The site on the ATP-dependent Clp protease adaptor ClpS from a Phycisphaerales bacterium poses a problem of mixed chemistry. Its helices present methionines, leucines and other nonpolar side chains right beside histidines and glutamates, so a binder has to cover greasy surface while accommodating polar groups that are costly to take out of water. The binder here is a nanobody, numbered sequentially along its chain. All structures and binding effects below are computed rather than measured, and may be mistaken.

Target sequence: MPQDNESMPIDPPSFEESNETATATPELVEPIMDRLPPYAVLLHNDEVTDMLDVIETITDVTPLNRHRAVEVMLEAHMQGVSLVLTTHRELAELYMEQFESKGLTVTIEPAR

Starting nanobody: EVQLVESGGGLVQAGGSLRLSCVASGITVELRRMAWYRQPPGNERDWVATIFLDVALYADSVKGRFTVSRDNAKNTLYLQMNSLEPEDTATYYCWDHNAKIWGQGTLVTVSS

Backbone model:
């Protein structure tokens, strides 16, 4: 008797999709991160680039929506650095290159 | 010229609520990174909240109790303060990041 059956919410998906929750839809393949070490993509504070242009760059380069992009930009301004997203190394390196091509400073590091 | 005028401060018992207003002229608050700061008696100004577009960030000490919002038609920024504690006693200031302008402040006193 698998313990995950005991801890799952009632009926997955579709609703379950409902339930999305930990385990269920057949097409819910675990992210690439299960097989590769994750990397954090970090945006650093930028006082030169207009705030709206920073937000647009985040939404153009990454899958983040506008609300999350504004949060990331504000956090970078307030704290010096903000986490944009976590992904596998190769994609993180691509993000870093794309941000740098727009004049923004992004670093990557292994995530926890 | 840019001017910010805070109002709505006063004496309130612990657990009470107040709504502060910051009426702006010379700018359009909708398009500005605006913030609330507070200065407890005898202390430095502390950040309370920042808003840009439709996104707000809050200091940990006020999350869940304070809400920043704005009314673009009245060009006014608001700080709704609920569940006030004596530690919230301070002069509250509105800040426009672009103009680097403070308002005059409005005093909030929270009694035990």
């Amino acid at each position: 008797m698998p313990q995950d059956n005991e801890s799952m919410p009632i009926d997955p998906p579709s609703f379950e999709e409902s339930n999305e929750t930990a385990t269920a839809t057949p097409e819910l393949v675990e992210p690439i991160m299960d097989r590769l070490p994750p990397y954090a993509v970090l945006l650093h504070n930028d006082e030169v680039t207009d705030m709206l242009d920073v937000i647009e760059t985040i939404t153009d380069v990454t899958p983040l929506n506008r609300h999350r992009a504004v949060e990331v930009m504000l956090e970078a301004h307030m704290q010096g650095v903000s986490l944009v997203l976590t992904t596998h190394r190769e994609l993180a390196e691509l993000y870093m290159e794309q941000f740098e091509s727009k004049g923004l400073t992004v670093t990557i590091e292994p995530a926890r | 010229e840019v001017q910010l005028v805070e109002s709505g401060g006063g004496l309130v018992q612990a657990g009470g609520s107040l709504r502060l207003s910051c009426v702006a002229s010379g700018i359009t608050v909708e398009l500005r990174r605006m913030a609330w700061y507070r200065q407890p008696p005898g202390n430095e100004r502390d950040w309370v909240a920042t808003i840009f577009l439709d996104v707000a960030l809050y200091a940990d000490s006020v999350k869940g109790r304070f809400t920043v919002s704005r009314d673009n038609a009245k060009n006014t920024l608001y700080l709704q303060m609920n569940s006030l504690e004596p530690e919230d006693t301070a002069t509250y200031y509105c800040w426009d990041h672009n103009a680097k302008i403070w308002g005059q402040g409005t005093l909030v006193t929270v009694s035990s």

At the start, CDR2 supplies most of the interface. The binder's Phe52 sits among the target's Met51, Leu52, Ile55, Met73 and Leu74, flanked by its own Val55 and Leu57. Arg33 of CDR1 reaches the target's His77, and framework Trp47 rests on the target's Met78. Each mutant is built on the incumbent, the best design so far, and compared with it.

L57A ranks lower than the starting design. Leu57 in CDR2 lies against the target's Leu74 and Glu75, and with alanine there the model cannot place the binder with confidence. Trimming to a methyl group probably removes useful nonpolar cover, though no new contacts can be read. Leucine stays.

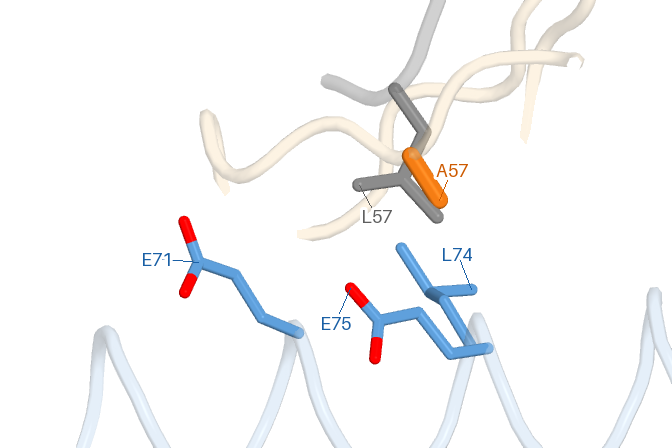
L57A near the target's Glu71, Leu74 and Glu75, with the old side chain gray, the new one orange and target residues blue, as in all close-ups. These views use one predicted model apiece and draw its polar contacts as dashes; the text follows the consensus of the predictions, so the two can differ.

R33L brings a predicted gain and becomes the incumbent. Arg33 in CDR1 touches the target's Met51, Leu74 and His77 and hydrogen-bonds to that histidine. Leucine keeps Met51 and His77 but gives up Leu74 and the hydrogen bond, while the binder's His97 comes against His77. The bond is evidently dispensable, perhaps because it does not repay the cost of holding a charge beside nonpolar surface.

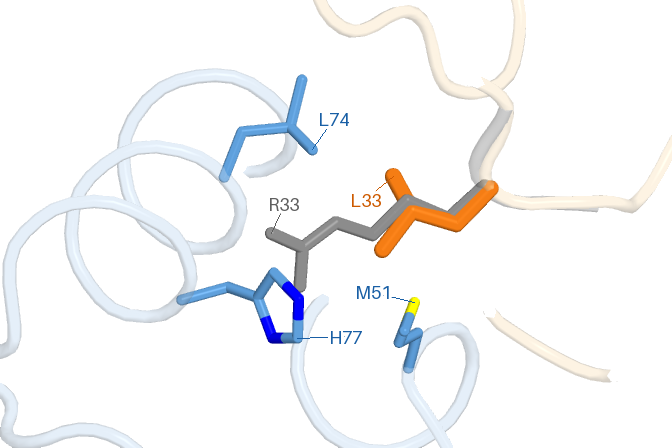
R33L with the target's Met51, Leu74 and His77, the old binder laid onto the new pose.

With D54Y, predicted affinity falls. Asp54 in CDR2 only grazes the target's His67, whereas tyrosine settles against it, and the binder's Leu33 and Thr50 both pick up the target's Leu74. These added contacts do not explain the loss, and the aspartate is retained.

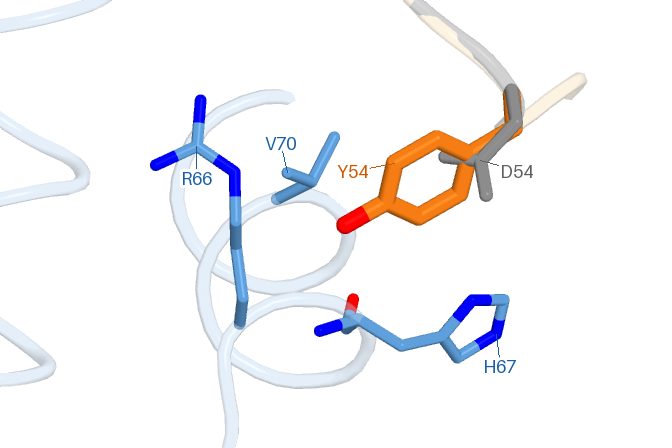
D54Y beside the target's Arg66, His67 and Val70.

A56P is predicted to stabilize the complex and is carried forward. Neither alanine nor proline at this CDR2 position makes lasting contact with the target. Elsewhere, the target's Leu74 gains the binder's Leu33 as a partner and loses Val55. Proline restricts the backbone, so it may favor a loop shape that suits the site, an indirect effect that the contacts cannot confirm.

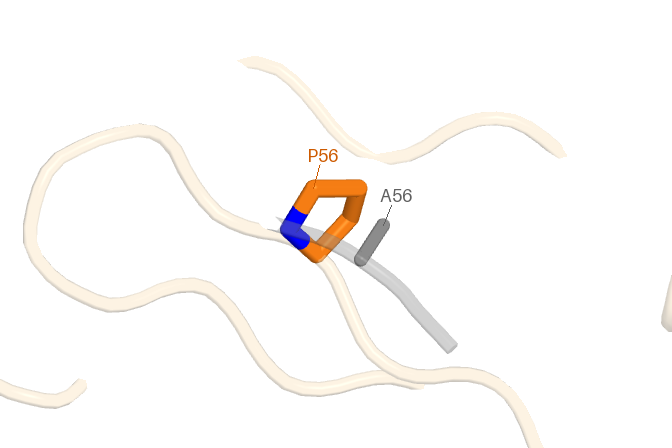
A56P, with no target residue close enough to be drawn.

Y58L leaves the ranking essentially unchanged. This CDR2 position has no consistent partner on the target with either side chain, which fits its indifference to trading a ring for a branched chain. The incumbent keeps Tyr58.

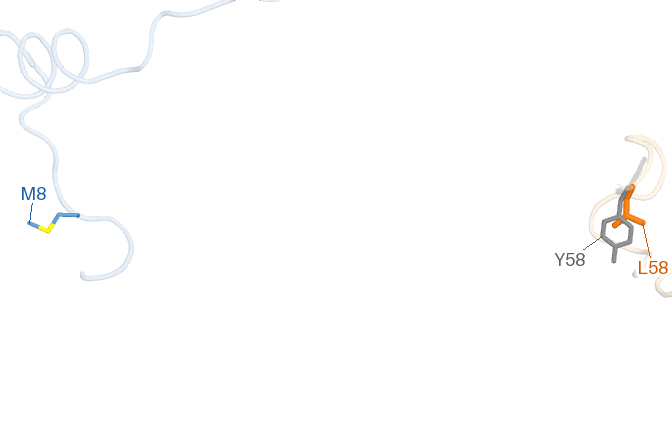
Y58L with the target's Met8.

For L33M, the model sees neither gain nor loss. In the incumbent, Leu33 contacts the target's Met51 and Leu74, and the longer methionine adds His77. At the same time, the binder's Thr50 loses the target's Met78 and its Phe52 loses Met51. The extra reach may be offset by that rearrangement, and Leu33 remains.

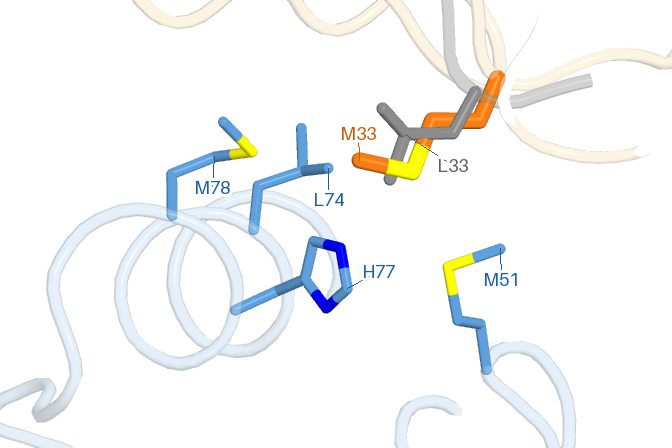
L33M among the target's Met51, Leu74, His77 and Met78.

L53F is less likely to bind, by the model, and is dropped. Leu53 in CDR2 brushes the target's Leu52, Ile55, Arg66 and Val70, while phenylalanine brushes only Leu52. The binder's Phe52 gains Val70 but loses Met51, and Thr50 loses Met78. The rigid ring seems to fit this edge less well and to shift its neighbors.

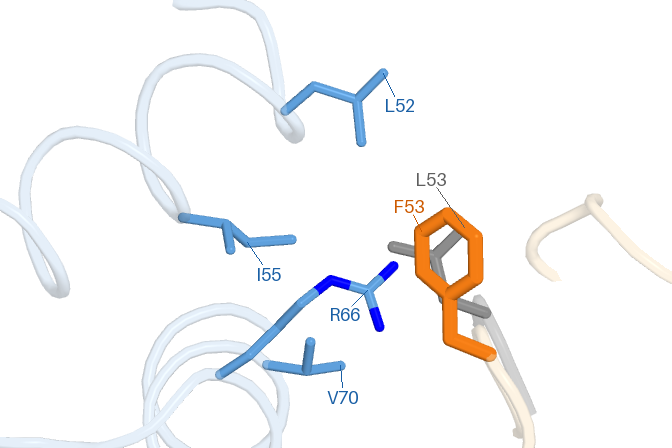
L53F near the target's Leu52, Ile55, Arg66 and Val70.

V55W produces a large predicted loss. Val55 in CDR2 nestles against the target's His67, Val70 and Glu71, and the tryptophan mutant yields no reliable binding geometry. An indole is plausibly too bulky for a spot so close to the helix. Valine is kept.

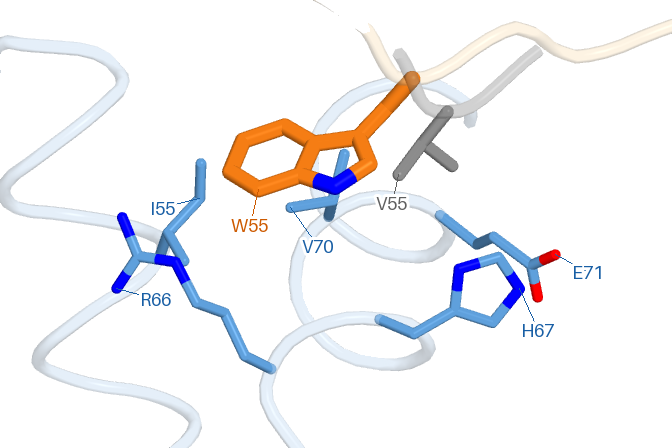
V55W with the target's Ile55, Arg66, His67, Val70 and Glu71.

W95I ranks about level with the incumbent and is not adopted. Neither residue at this CDR3 position holds on to the target. The target's Met78 gains contact with the binder's Tyr37 and His97 and loses it with Leu57, an exchange of partners with no evident net benefit.

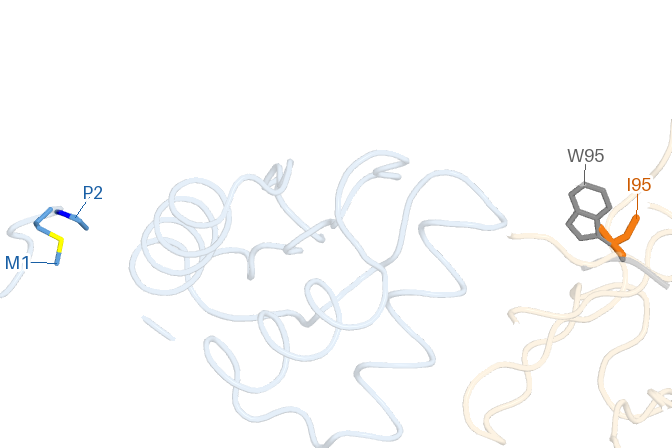
W95I with the target's Met1 and Pro2.

F52L is predicted to destabilize the complex. The ring of Phe52 spans the target's Met51, Leu52, Ile55, Met73 and Leu74, but leucine keeps only Leu74 of these and adds Val70. Being nonpolar is apparently not enough here, and the patch seems to need the breadth of an aromatic ring. Phe52 stays.

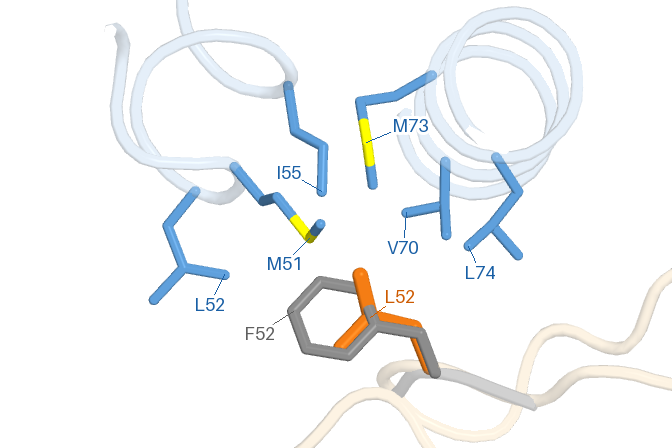
F52L among the target's Met51, Leu52, Ile55, Val70, Met73 and Leu74.

Predicted affinity falls sharply with V55S, which is discarded. Valine's fit against the target's His67, Val70 and Glu71 again gives way to a complex the model cannot settle. Serine is smaller and polar, so excess bulk cannot be the cause this time. Together with tryptophan, it suggests that the position needs a compact nonpolar group.

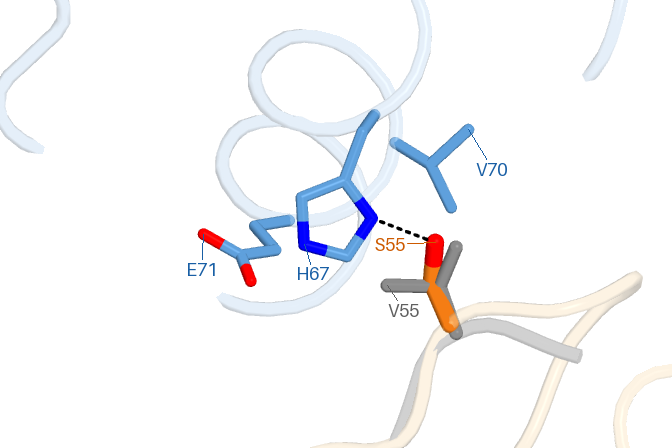
V55S beside the target's His67, Val70 and Glu71.

L53T ranks below the incumbent. Leucine's glancing contacts with the target's Leu52, Ile55, Arg66 and Val70 disappear with the shorter, more polar threonine, and the binder's Phe52 again picks up Val70. Both replacements at 53 forfeit light contacts and both lose ground, so the retained leucine may contribute more than its loose fit implies.

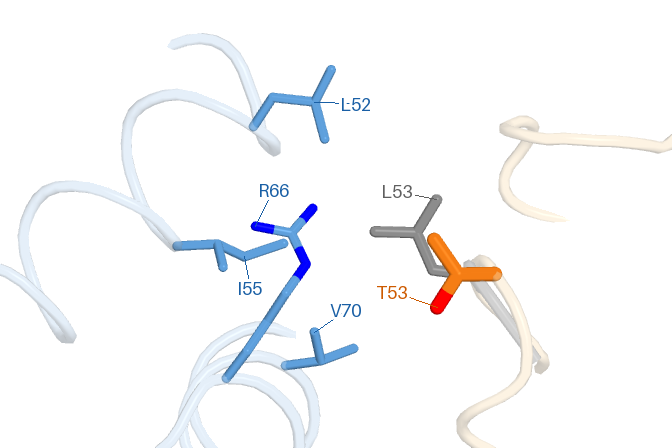
L53T near the target's Leu52, Ile55, Arg66 and Val70.

F52Y makes no real difference to predicted affinity. Tyrosine preserves phenylalanine's contacts with the target's Met51, Ile55, Met73 and Leu74, missing only Leu52. Set beside the leucine result, this supports the ring as the important feature, with a hydroxyl tolerated but unrewarded. The incumbent keeps phenylalanine.

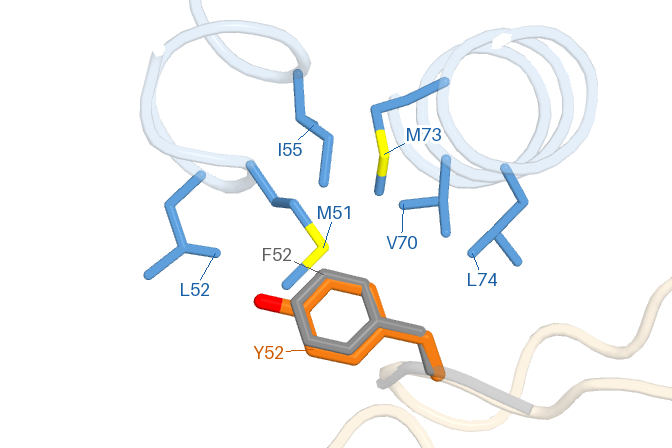
F52Y among the target's Met51, Leu52, Ile55, Val70, Met73 and Leu74.

L57A, now made on the R33L/A56P incumbent, ranks far lower. Leu57 here covers the target's Met78 as well as Leu74 and Glu75, and alanine once more leaves the binder's placement uncertain. The substitutions adopted so far do not appear to relieve the need for a longer side chain, and leucine stays.

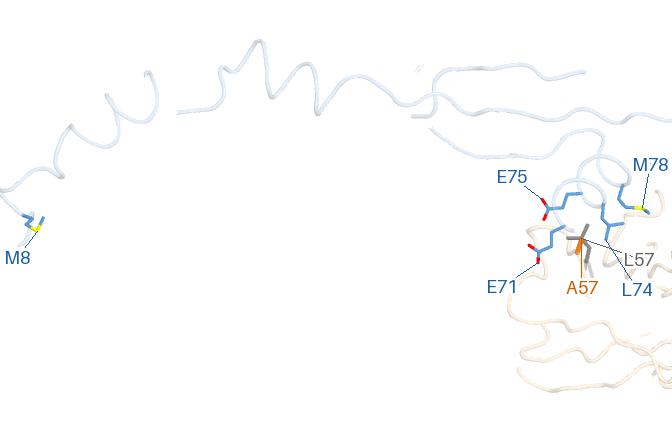
L57A with the target's Met8, Glu71, Leu74, Glu75 and Met78.

L33V results in a predicted loss and is set aside. Leucine touches the target's Met51 and Leu74, but valine reaches only Met51, and the binder's Leu57 also slips off Met78. Since methionine matches leucine and arginine trails it, the position seems to favor a side chain that is both uncharged and long enough to bridge the patch.

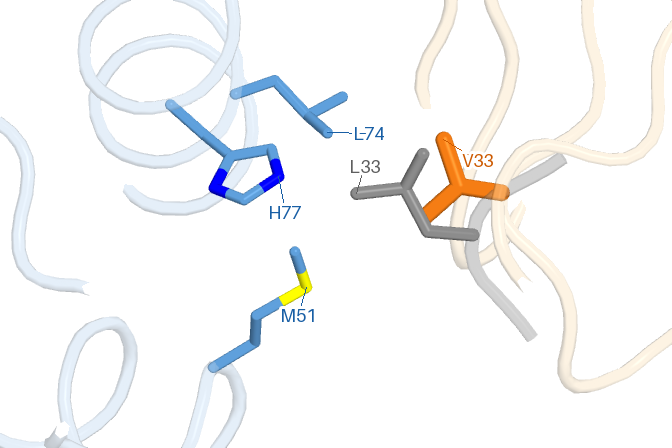
L33V beside the target's Met51, Leu74 and His77.

With W95Y, the design is about as likely to bind as before, by the model. Tyrosine, like tryptophan, has no persistent target contact, although the binder's His97 gains Met78. Position 95 appears permissive among the side chains tried, and Trp95 is left in place.

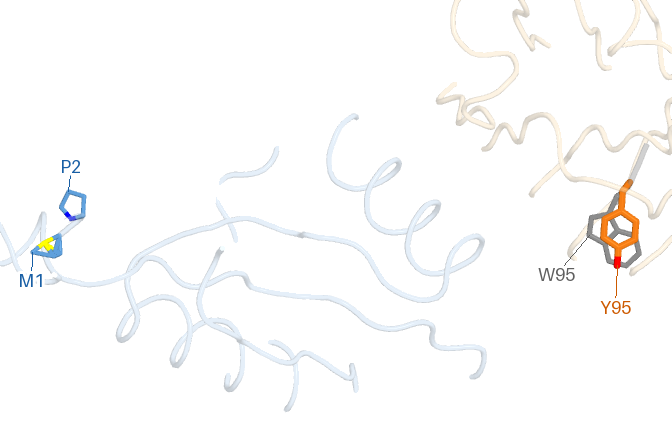
W95Y with the target's Met1 and Pro2.

T50V delivers a large predicted gain and becomes the incumbent. Thr50 in CDR2 contacts the target's Met78, and valine holds that contact while adding Leu74, although the binder's Leu57 lets go of Met78. The two side chains are nearly the same shape, with a methyl in place of a hydroxyl. The likely benefit is that a polar group no longer sits against leucine and methionine side chains, which offer it little to hydrogen-bond with.

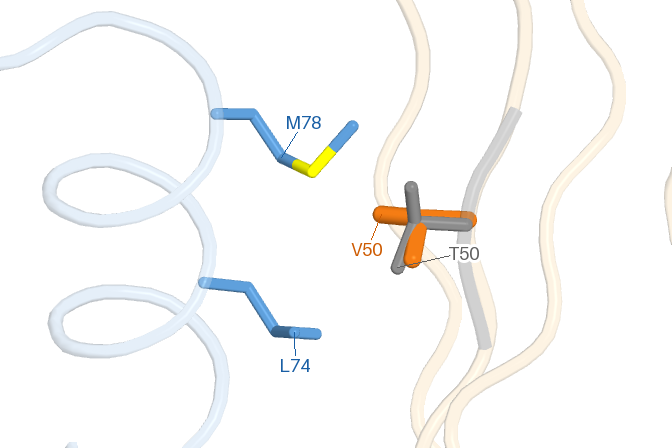
T50V against the target's Leu74 and Met78.

L57S ranks lower than the new incumbent and is not kept. Leucine contacts the target's Leu74 and Glu75, and serine retains only Leu74. As with alanine, shortening the side chain probably uncovers helix surface. This mutant does hold a defined pose, but it also carries Val50, so the difference from alanine cannot be credited to serine.

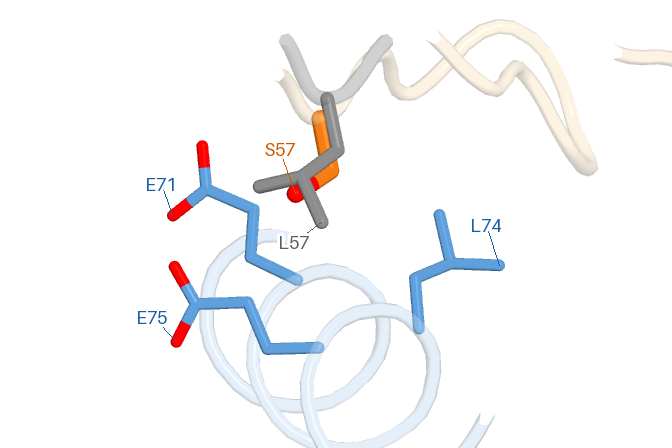
L57S near the target's Glu71, Leu74 and Glu75.

H97E has little effect on the ranking. His97 in CDR3 leans on the target's Met51, whereas glutamate forms a hydrogen bond to His77 instead. The new bond may only just offset the lost packing and the cost of partly desolvating a carboxylate, and the histidine is retained.

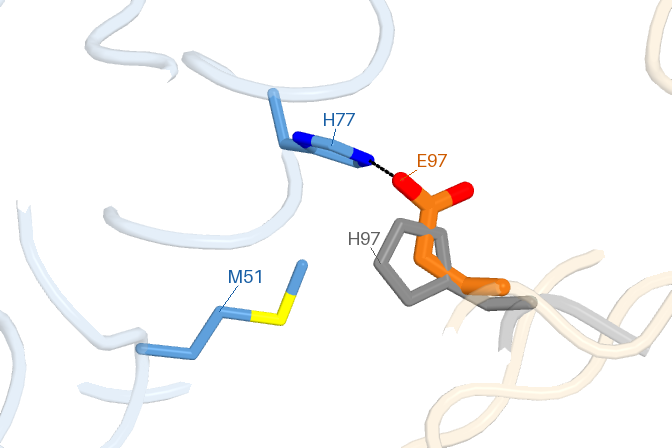
H97E with the target's Met51 and His77.

The best design overall is R33L/T50V/A56P, which ranks far higher than the start and has a confidently predicted interface.

Final nanobody: EVQLVESGGGLVQAGGSLRLSCVASGITVELRLMAWYRQPPGNERDWVAVIFLDVPLYADSVKGRFTVSRDNAKNTLYLQMNSLEPEDTATYYCWDHNAKIWGQGTLVTVSS

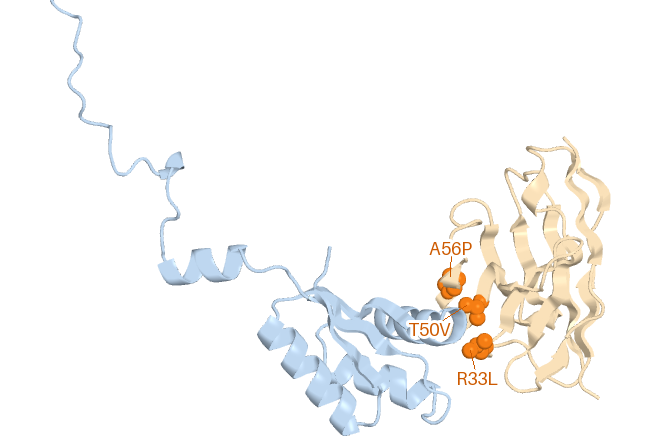
The whole final complex, with the target pale blue, the binder pale orange and the side chains that differ from the start as orange spheres.

The predictions favor a binder that covers the nonpolar surface around the target's Met51, Leu74 and Met78 with closely fitted hydrophobic side chains. Binder position 52 needs an aromatic ring, phenylalanine or tyrosine, over Met51, Ile55, Met73 and Leu74. Position 33 does best with leucine or methionine spanning Met51 and Leu74, and position 50 with valine against Leu74 and Met78. A compact valine suits position 55, beside His67, Val70 and Glu71, while position 57 needs leucine's reach across Leu74 and Glu75. Leu53 at the edge and Pro56 in the loop are also favored despite little or no direct contact. Trp47 lies on the target's Met78 and Gln79 but is untested, and positions 58, 95 and 97 accept the substitutions tried without benefit.

The model argues against shrinking the side chains at 33, 52, 53 or 57, putting large rings at 53, 54 or 55, and placing a small polar residue at 50 or 55. Hydrogen bonds to the target's His77 bring no net predicted advantage from either position that makes one, so well-matched nonpolar packing is the more promising way to build on this site.